The starting design was a nanobody against a ubiquitin-like domain-containing protein from Bursaphelenchus.

Target sequence: MKLLTPESLWNQQEHLEPTVKVPLYLRLPTDDIIRFSLFENQTIRPIYDVMTHQGLSLLDHKLLLQNPHCELEISRSTANMTLYELNIRPNEVIHVIRC

Starting nanobody: QVQLQESGGGLVAAGGSLRLSCAASGNTYSIDAMGWYRQAPGKERELVASITSGGSTKYADSVKGRFTISRDNAKNTVYLAMASLKPEDTAVYYCAAGLLIESSRGPIPYLHPQYWGQGTQVTVSS

The predicted pose of the binder on its target:
Amino acid sequence: MKLLTPESLWNQQEHLEPTVKVPLYLRLPTDDIIRFSLFENQTIRPIYDVMTHQGLSLLDHKLLLQNPHCELEISRSTANMTLYELNIRPNEVIHVIRC
Amino acid sequence: QVQLQESGGGLVAAGGSLRLSCAASGNTYSIDAMGWYRQAPGKERELVASITSGGSTKYADSVKGRFTISRDNAKNTVYLAMASLKPEDTAVYYCAAGLLIESSRGPIPYLHPQYWGQGTQVTVSS
């Protein structure tokens, strides 16, 4: 465990003790479904990484969230939002839609 | 936010052994699996072995019975013990870490690399 500092305390929350592991489904435009899990205090950037690995252009797609139903633009800003901030619930189906 | 550092590569005679190590640092709680890939000159990078945080392992057919992947969770370190090395094993070996992913095409989870090491050269002389 690192010695505690103000930055270390913040990093300790993010680094050491994720509180909820959130399984999610990513439905691709092909209707293929990709399942993986992130902790609620993780950002959604891994979702964008998975999209790219599946051959999808981030520039040509958006995410459709369920709670509430809304389209999420794909950007550096939204990549830094956490699952908690976006209210992504366990087993949520996030749709990848074409722009 | 995750850095991977490989070590243990080198030159070895055919039939010999090497042990690669990869230490992860940074935000390591976000890693579901780690593994080793390799890339020989003129070939595509291929998975050699992977291990989940729960200890489940996978191996390429070409290395089964000769290579063993293992993990020390306390040190966030993964190892690749390579035995009975062949000239065909010559490659740059890369440590990878990331998510476990399951697709609708198959129920067997697989490593989706998010982080890569710089690579370590393994050269097996005949």
């Amino acid at each position: 465990m690192k010695l505690l500092t103000p930055e270390s305390l913040w990093n300790q929350q993010e680094h050491l003790e994720p509180t909820v592991k959130v399984p999610l489904y990513l439905r691709l435009p092909t209707d293929d479904i990709i399942r993986f899990s992130l902790f609620e205090n993780q950002t959604i950037r891994p979702i964008y990484d998975v999209m790219t690995h599946q051959g999808l252009s981030l520039l040509d797609h958006k995410l459709l969230l369920q709670n509430p139903h809304c389209e999420l633009e794909i950007s550096r800003s939204t990549a830094n939002m956490t699952l908690y901030e976006l209210n992504i619930r366990p087993n949520e189906v996030i749709h990848v839609i074409r722009c | 936010q995750v850095q991977l550092q490989e070590s243990g590569g080198g030159l070895v005679a055919a039939g010999g052994s090497l042990r690669l190590s990869c230490a992860a640092s940074g935000n390591t709680y976000s890693i579901d699996a780690m593994g080793w890939y390799r890339q020989a000159p003129g070939k595509e990078r291929e998975l050699v072995a992977s291990i989940t945080s729960g200890g489940s392992t996978k191996y390429a057919d070409s290395v089964k019975g000769r290579f063993t992947i293992s993990r020390d969770n306390a040190k966030n370190t993964v190892y690749l013990a390579m035995a009975s090395l062949k000239p065909e094993d010559t490659a740059v070996y890369y440590c990878a870490a990331g998510l476990l992913i399951e697709s609708s095409r198959g129920p067997i989870p697989y490593l989706h690399p998010q982080y890569w090491g710089q690579g370590t050269q393994v050269t097996v002389s005949s």

Numbering runs sequentially along each chain, with no antibody scheme. All structures and mutational effects here were inferred from computer predictions, and none was measured.

The nanobody sat on the target mostly through CDR3. Its E102 and S104 paired backbone to backbone with target strand residues R35 and I33, much as neighbors in a beta sheet do. L99 lay against the target's F36 and L38, and I101 against I34, F36 and the helix residue V50. H112 rested on that helix at V50 and H53, while Y29, from CDR1, met target P18 and F39. Each mutant was built on the incumbent, meaning the best design so far, and compared with it.

## R105->G

The binder's R105, in CDR3, only grazed target D32. What R105->G did, basically, was reduce predicted binding. The mutant had no reliable pose, which so faint a contact hardly explains. Glycine may have made the loop too flexible, or removed a useful attraction to the aspartate.

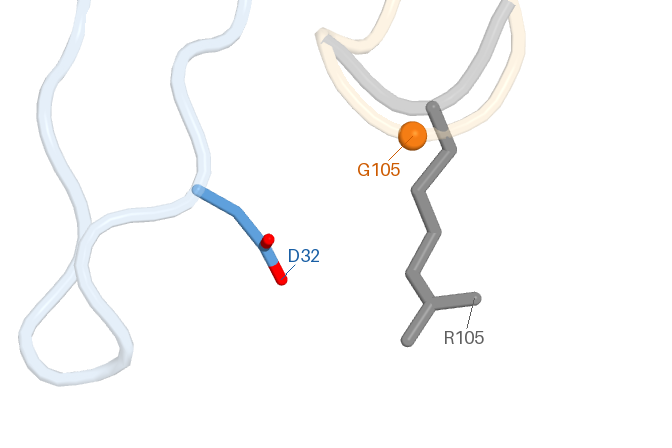
R105->G is shown near target D32, with the old side chain gray, the new one orange and target residues blue. Dashes in these pictures mark polar contacts in a single prediction; the text counts only contacts that most of the models share.

## S104->A

S104 in CDR3 packed against target I33 and hydrogen bonded to its backbone, in addition to the main-chain pairing. Modeling suggested that, upon S104->A, the binder lost much of its affinity for the target. No convincing pose emerged. Alanine probably offered too little, giving up the hydroxyl without adding any packing surface in return.

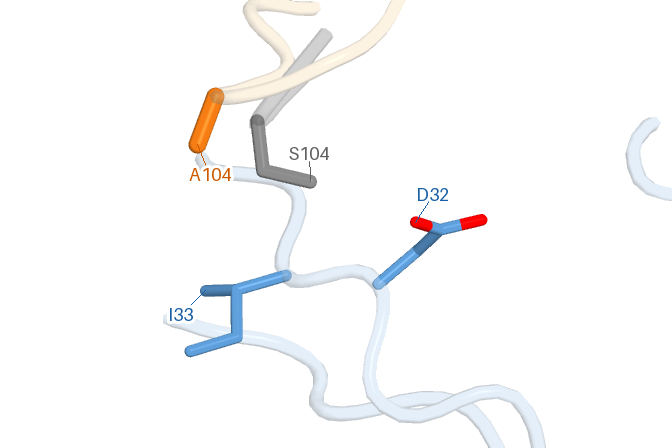
Binder mutation S104->A is shown with target D32 and I33.

## I101->F

CDR3's I101 sat on the hydrophobic patch of target I34, F36 and V50. As a variant of the incumbent, I101->F was predicted to be about an equally effective binder. The ring kept those partners and reached P46, but the pose shifted. Binder L99 traded F36 for P46, and H112 left V50 and H53 to pack and hydrogen bond with D49. The extra bulk seemed to be accommodated by a rearrangement whose gains and losses canceled.

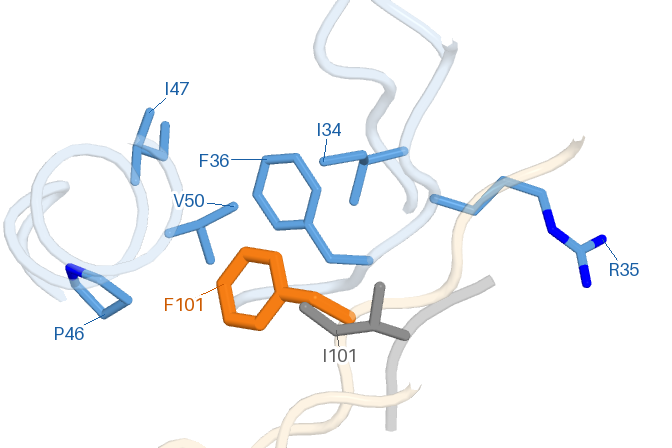
I101->F is drawn among target I34, R35, F36, P46, I47 and V50.

## I101->T

The same isoleucine, spanning target I34, F36 and V50, was changed to threonine. With I101->T applied, predicted binding was reduced. Threonine still touched I34 and F36 but no longer V50, although binder H112 picked up D49. A shorter, partly polar side chain was presumably a poor filler for this greasy space between strand and helix.

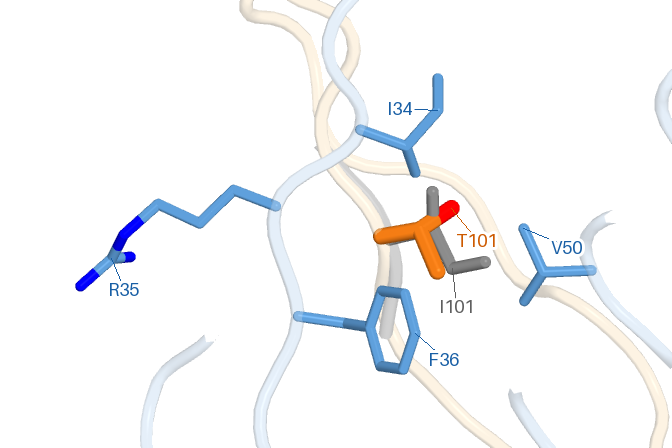
I101->T is shown against target I34, R35, F36 and V50.

## S103->E and S104->V

In CDR3, S103 brushed target I33 and I34, while S104 packed and hydrogen bonded at I33. When S103->E and S104->V were introduced together, computed binding stayed about the same. E103 packed on I34, and V104 kept the backbone pairing while lying against I33 and target Y25. So the serine hydroxyl was dispensable in this context. Valine, which suits strands, may have compensated through packing, but its effect could not be separated from the glutamate's.

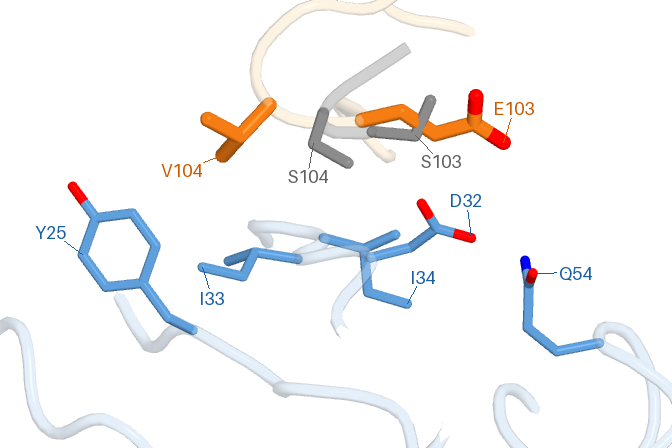
S103->E and S104->V appear with target Y25, D32, I33, I34 and Q54.

## Y29->T

Y29 in CDR1 leaned on target P18 and F39. Engineered into the incumbent, the Y29->T mutation greatly loosened predicted binding. The model could not place this mutant with confidence. Proline and phenylalanine both pair well with aromatic rings, and threonine likely lacked the reach and flat face to stand in for one.

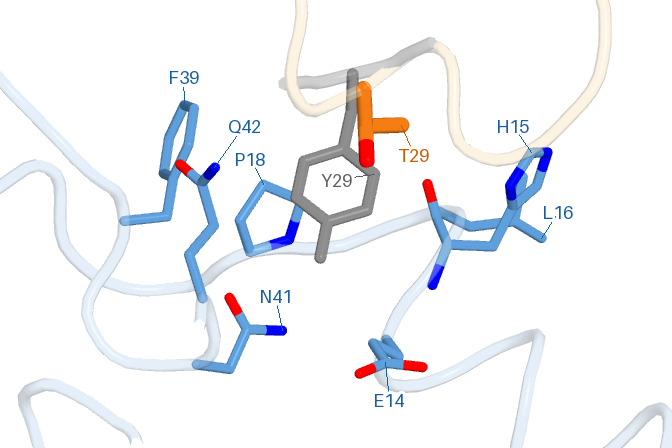
Y29->T, overlaid on the earlier design's pose, is shown with target E14, H15, L16, P18, F39, N41 and Q42.

## R105->W

Here the CDR3 arginine that skimmed target D32 became tryptophan. What R105->W did was lower the expected affinity, even though the indole packed against target L28, D32, I34 and Q54. Touching more of the target evidently was not enough. A large, mostly nonpolar ring may have been a poor neighbor for the carboxylate of D32.

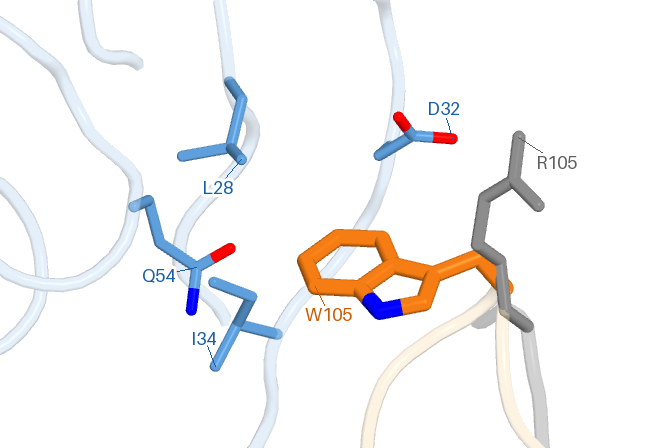
R105->W is drawn with target L28, D32, I34 and Q54.

## H112->F

H112, late in CDR3, lay on the target helix at V50 and H53. Modeling suggested that, upon H112->F, the binder gained affinity, and this mutant became the incumbent. Phenylalanine kept both contacts and extended to D49. A more hydrophobic side chain probably covered V50 better, with no polar ring nitrogens to strip of water.

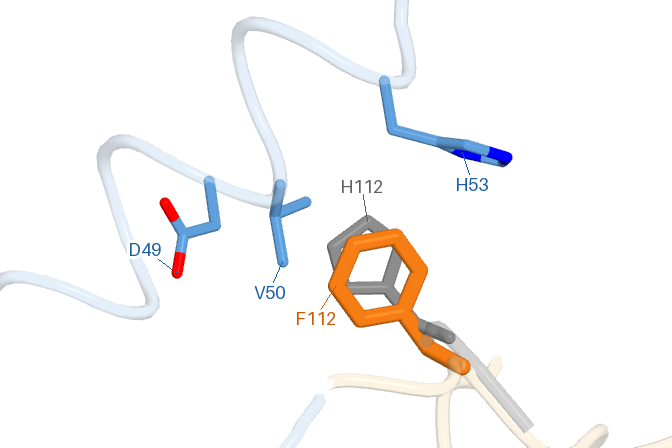
H112->F is shown beside target D49, V50 and H53.

## F112->L

The newly installed F112 covered target D49, V50 and H53. As a variant of the incumbent, F112->L was a comparable binder in the prediction, so phenylalanine stayed. Leucine held V50 and H53 but not D49, which instead hydrogen bonded to binder Q114. Binder I101 also lost touch with V50. Hydrophobic bulk seemed to matter more here than aromaticity.

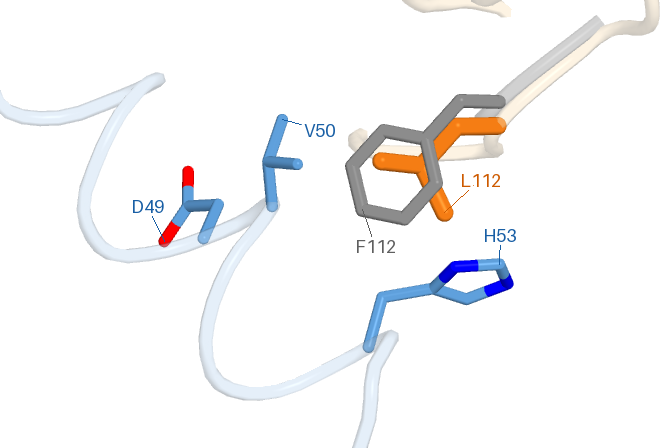
F112->L is shown beside target D49, V50 and H53.

## F112->P

The same phenylalanine, resting on target D49, V50 and H53, was next replaced by proline. With F112->P applied, modeled binding was sharply reduced, and no dependable pose remained. Proline has little reach and restricts the backbone, so it may have both uncovered the helix and distorted CDR3.

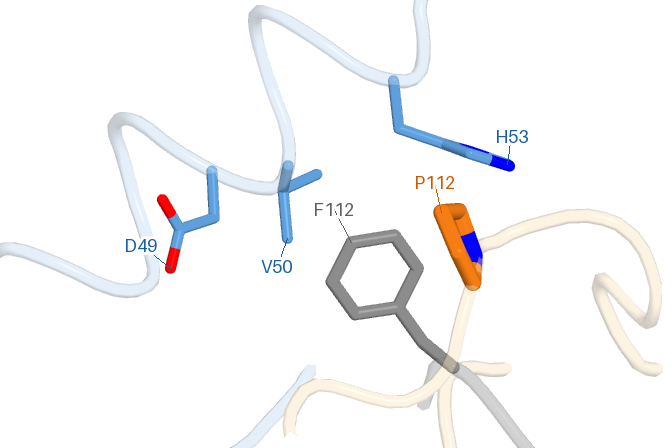
F112->P, superimposed on the earlier design's pose, appears with target D49, V50 and H53.

## E102->M and Y110->I

In the incumbent's CDR3, E102 made both backbone pairing and a salt bridge with target R35, and Y110 lightly touched target Q54. When E102->M and Y110->I were introduced, predicted binding weakened. Methionine kept the backbone pairing but could not form the salt bridge, I110 had no consistent target contact, and binder I101 slipped off V50. Losing the charge pair was a plausible cause, though neither mutation was tested alone.

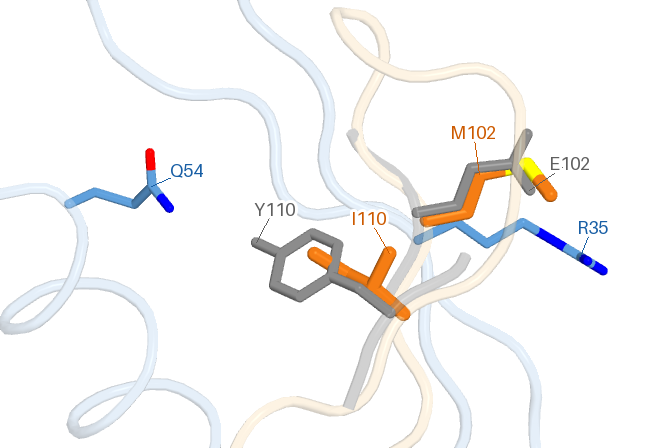
E102->M and Y110->I are drawn with target R35 and Q54.

## L99->P

L99, near the start of CDR3, packed against target F36. Engineered into the incumbent, L99->P severely loosened computed binding, leaving no trustworthy pose. The likely cost was the leucine's hydrophobic contact, perhaps compounded by a kink just ahead of the strand-pairing segment.

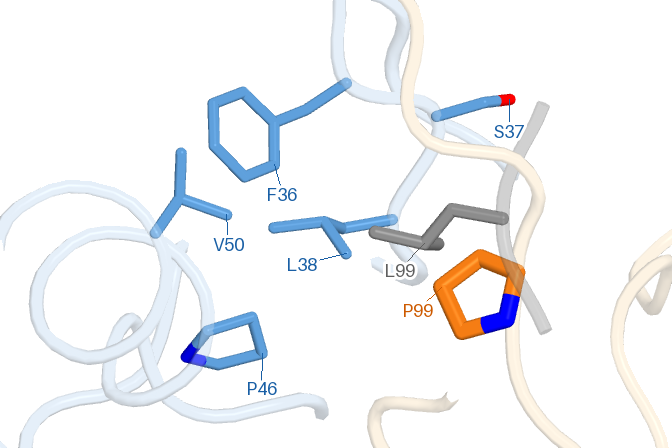
L99->P is shown with target F36, S37, L38, P46 and V50.

## I101->L and F112->L

Binder I101 contacted target I34, F36 and V50, and F112 contacted D49, V50 and H53. What I101->L and F112->L did together was boost predicted binding, and both were carried forward. L101 kept the isoleucine's partners, while L112 lay on V50 and H53. Elsewhere, binder Y110 now packed on H53 and hydrogen bonded to Q54, and Q114 bonded to D49.

F112->L alone had been neutral, which pointed to L101 or to the combination. Leucine's different branching may have let position 101 keep the V50 contact that isoleucine had lost alongside L112.

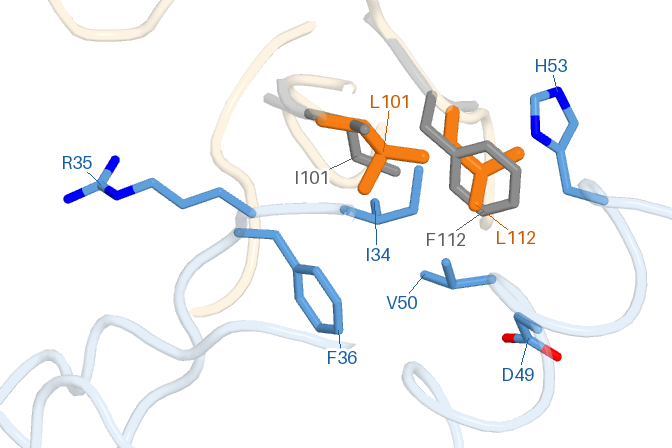
I101->L and F112->L appear with target I34, R35, F36, D49, V50 and H53.

## Y29->F

In the new incumbent, CDR1's Y29 rested on target F39. Modeling suggested that, upon Y29->F, the binder retained its affinity, and tyrosine was kept. Phenylalanine packed against target P18, F39 and Q42. The ring apparently did the work, with little help from the hydroxyl.

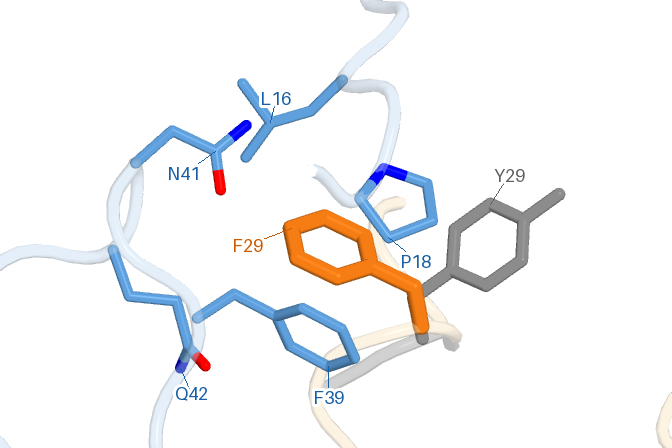
Y29->F is drawn with target L16, P18, F39, N41 and Q42.

## L99->A

The CDR3 leucine on target F36 was trimmed to alanine. As a variant of the incumbent, L99->A was predicted to be a far weaker binder. The nanobody adopted a different pose, in which A99 made no stable target contact. Since alanine imposes no proline-like kink, the two substitutions together suggested that the leucine side chain itself anchored the loop.

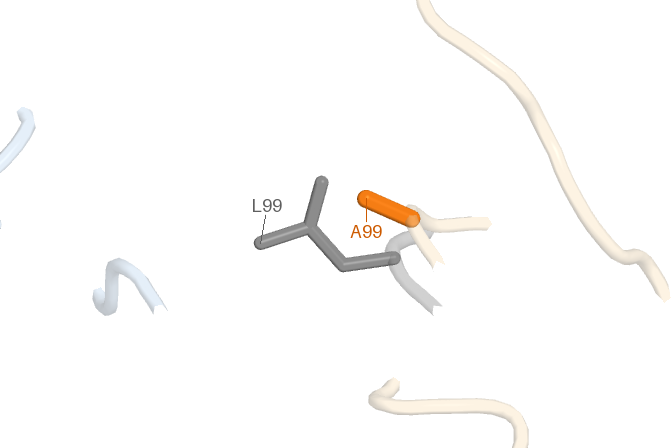
L99->A is shown with the old binder overlaid on the mutant's pose, and no target residue near enough to draw.

## Y29->H

The CDR1 tyrosine against target F39 was changed to histidine. With Y29->H applied, binding was maintained in the model, and the incumbent stood. Histidine packed on target L16, P18 and F39 and hydrogen bonded to the L16 backbone. Taken with the threonine and phenylalanine mutants, this implied a need for a flat ring, even a fairly polar one.

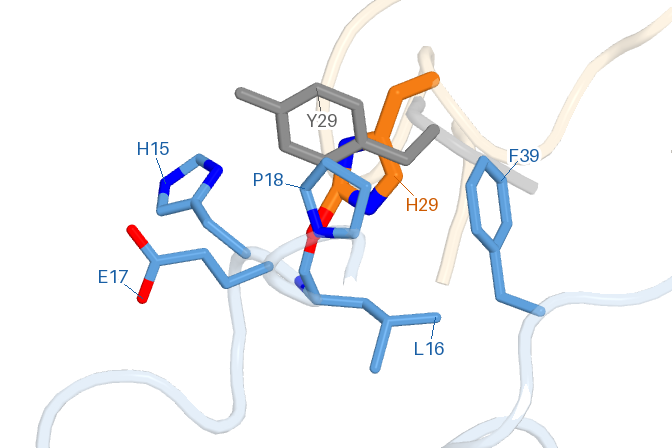
Y29->H is shown with target H15, L16, E17, P18 and F39.

## S30->I

S30 in CDR1 touched Q42, in a target loop. When S30->I was introduced, predicted binding improved, making this the incumbent. Isoleucine packed on the same Q42, so the contacts alone did not explain the gain. It may have covered the glutamine's methylene groups more fully or steadied CDR1.

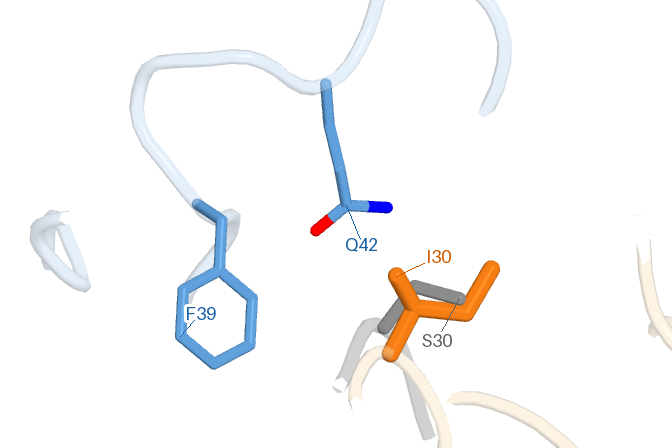
S30->I is drawn with target F39 and Q42.

## R105->N

By now, CDR3's R105 packed against target D32 and formed a salt bridge with it. Engineered into the incumbent, R105->N roughly preserved predicted binding, and arginine stayed. Asparagine hydrogen bonded to D32 instead. A polar partner for that aspartate seemed sufficient without a positive charge, although glycine and tryptophan had been tried on an earlier background.

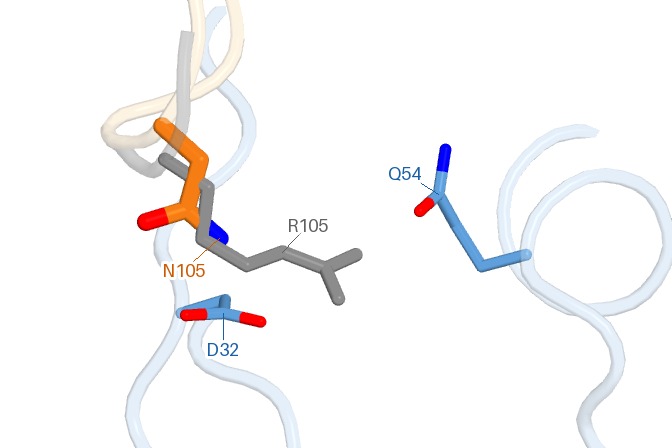
R105->N is shown with target D32 and Q54.

## The final design and what the target wants

The best design overall carried S30->I, I101->L and H112->L, the last by way of phenylalanine. Its predicted binding was far better than the starting nanobody's, and its interface was modeled with confidence.

Final nanobody: QVQLQESGGGLVAAGGSLRLSCAASGNTYIIDAMGWYRQAPGKERELVASITSGGSTKYADSVKGRFTISRDNAKNTVYLAMASLKPEDTAVYYCAAGLLLESSRGPIPYLLPQYWGQGTQVTVSS

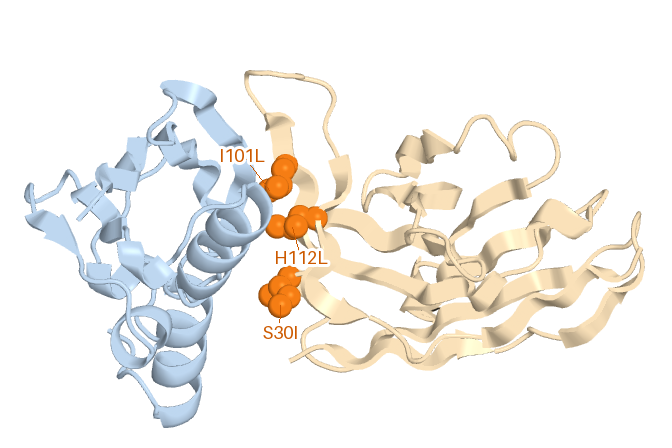
The whole final complex is shown with the target pale blue, the binder pale orange and side chains that differ from the start as orange spheres.

The predictions favored hydrophobic coverage of target I34, F36 and V50. That meant leucine at binder position 99, a sizable nonpolar residue at 101, and phenylalanine or leucine at 112, with leucines at both 101 and 112 faring best. In CDR1 they favored an aromatic ring at 29 against target F39, and isoleucine over serine at 30 against Q42.

Around that core, the favored design paired its backbone at 102 and 104 with target R35 and I33, kept glutamate opposite R35, and offered target D32 a hydrogen bond donor at 105. Serine suited 104, and valine was tolerated alongside E103. Binder D32 with target K21, Y110 with target H53 and Q54, and Q114 with target D49 completed the rim, though none was tested individually.

The changes to avoid, on these predictions, were proline at 99 or 112, alanine at 99 or 104, threonine at 29 or 101, glycine or tryptophan at 105, and methionine at 102 combined with isoleucine at 110.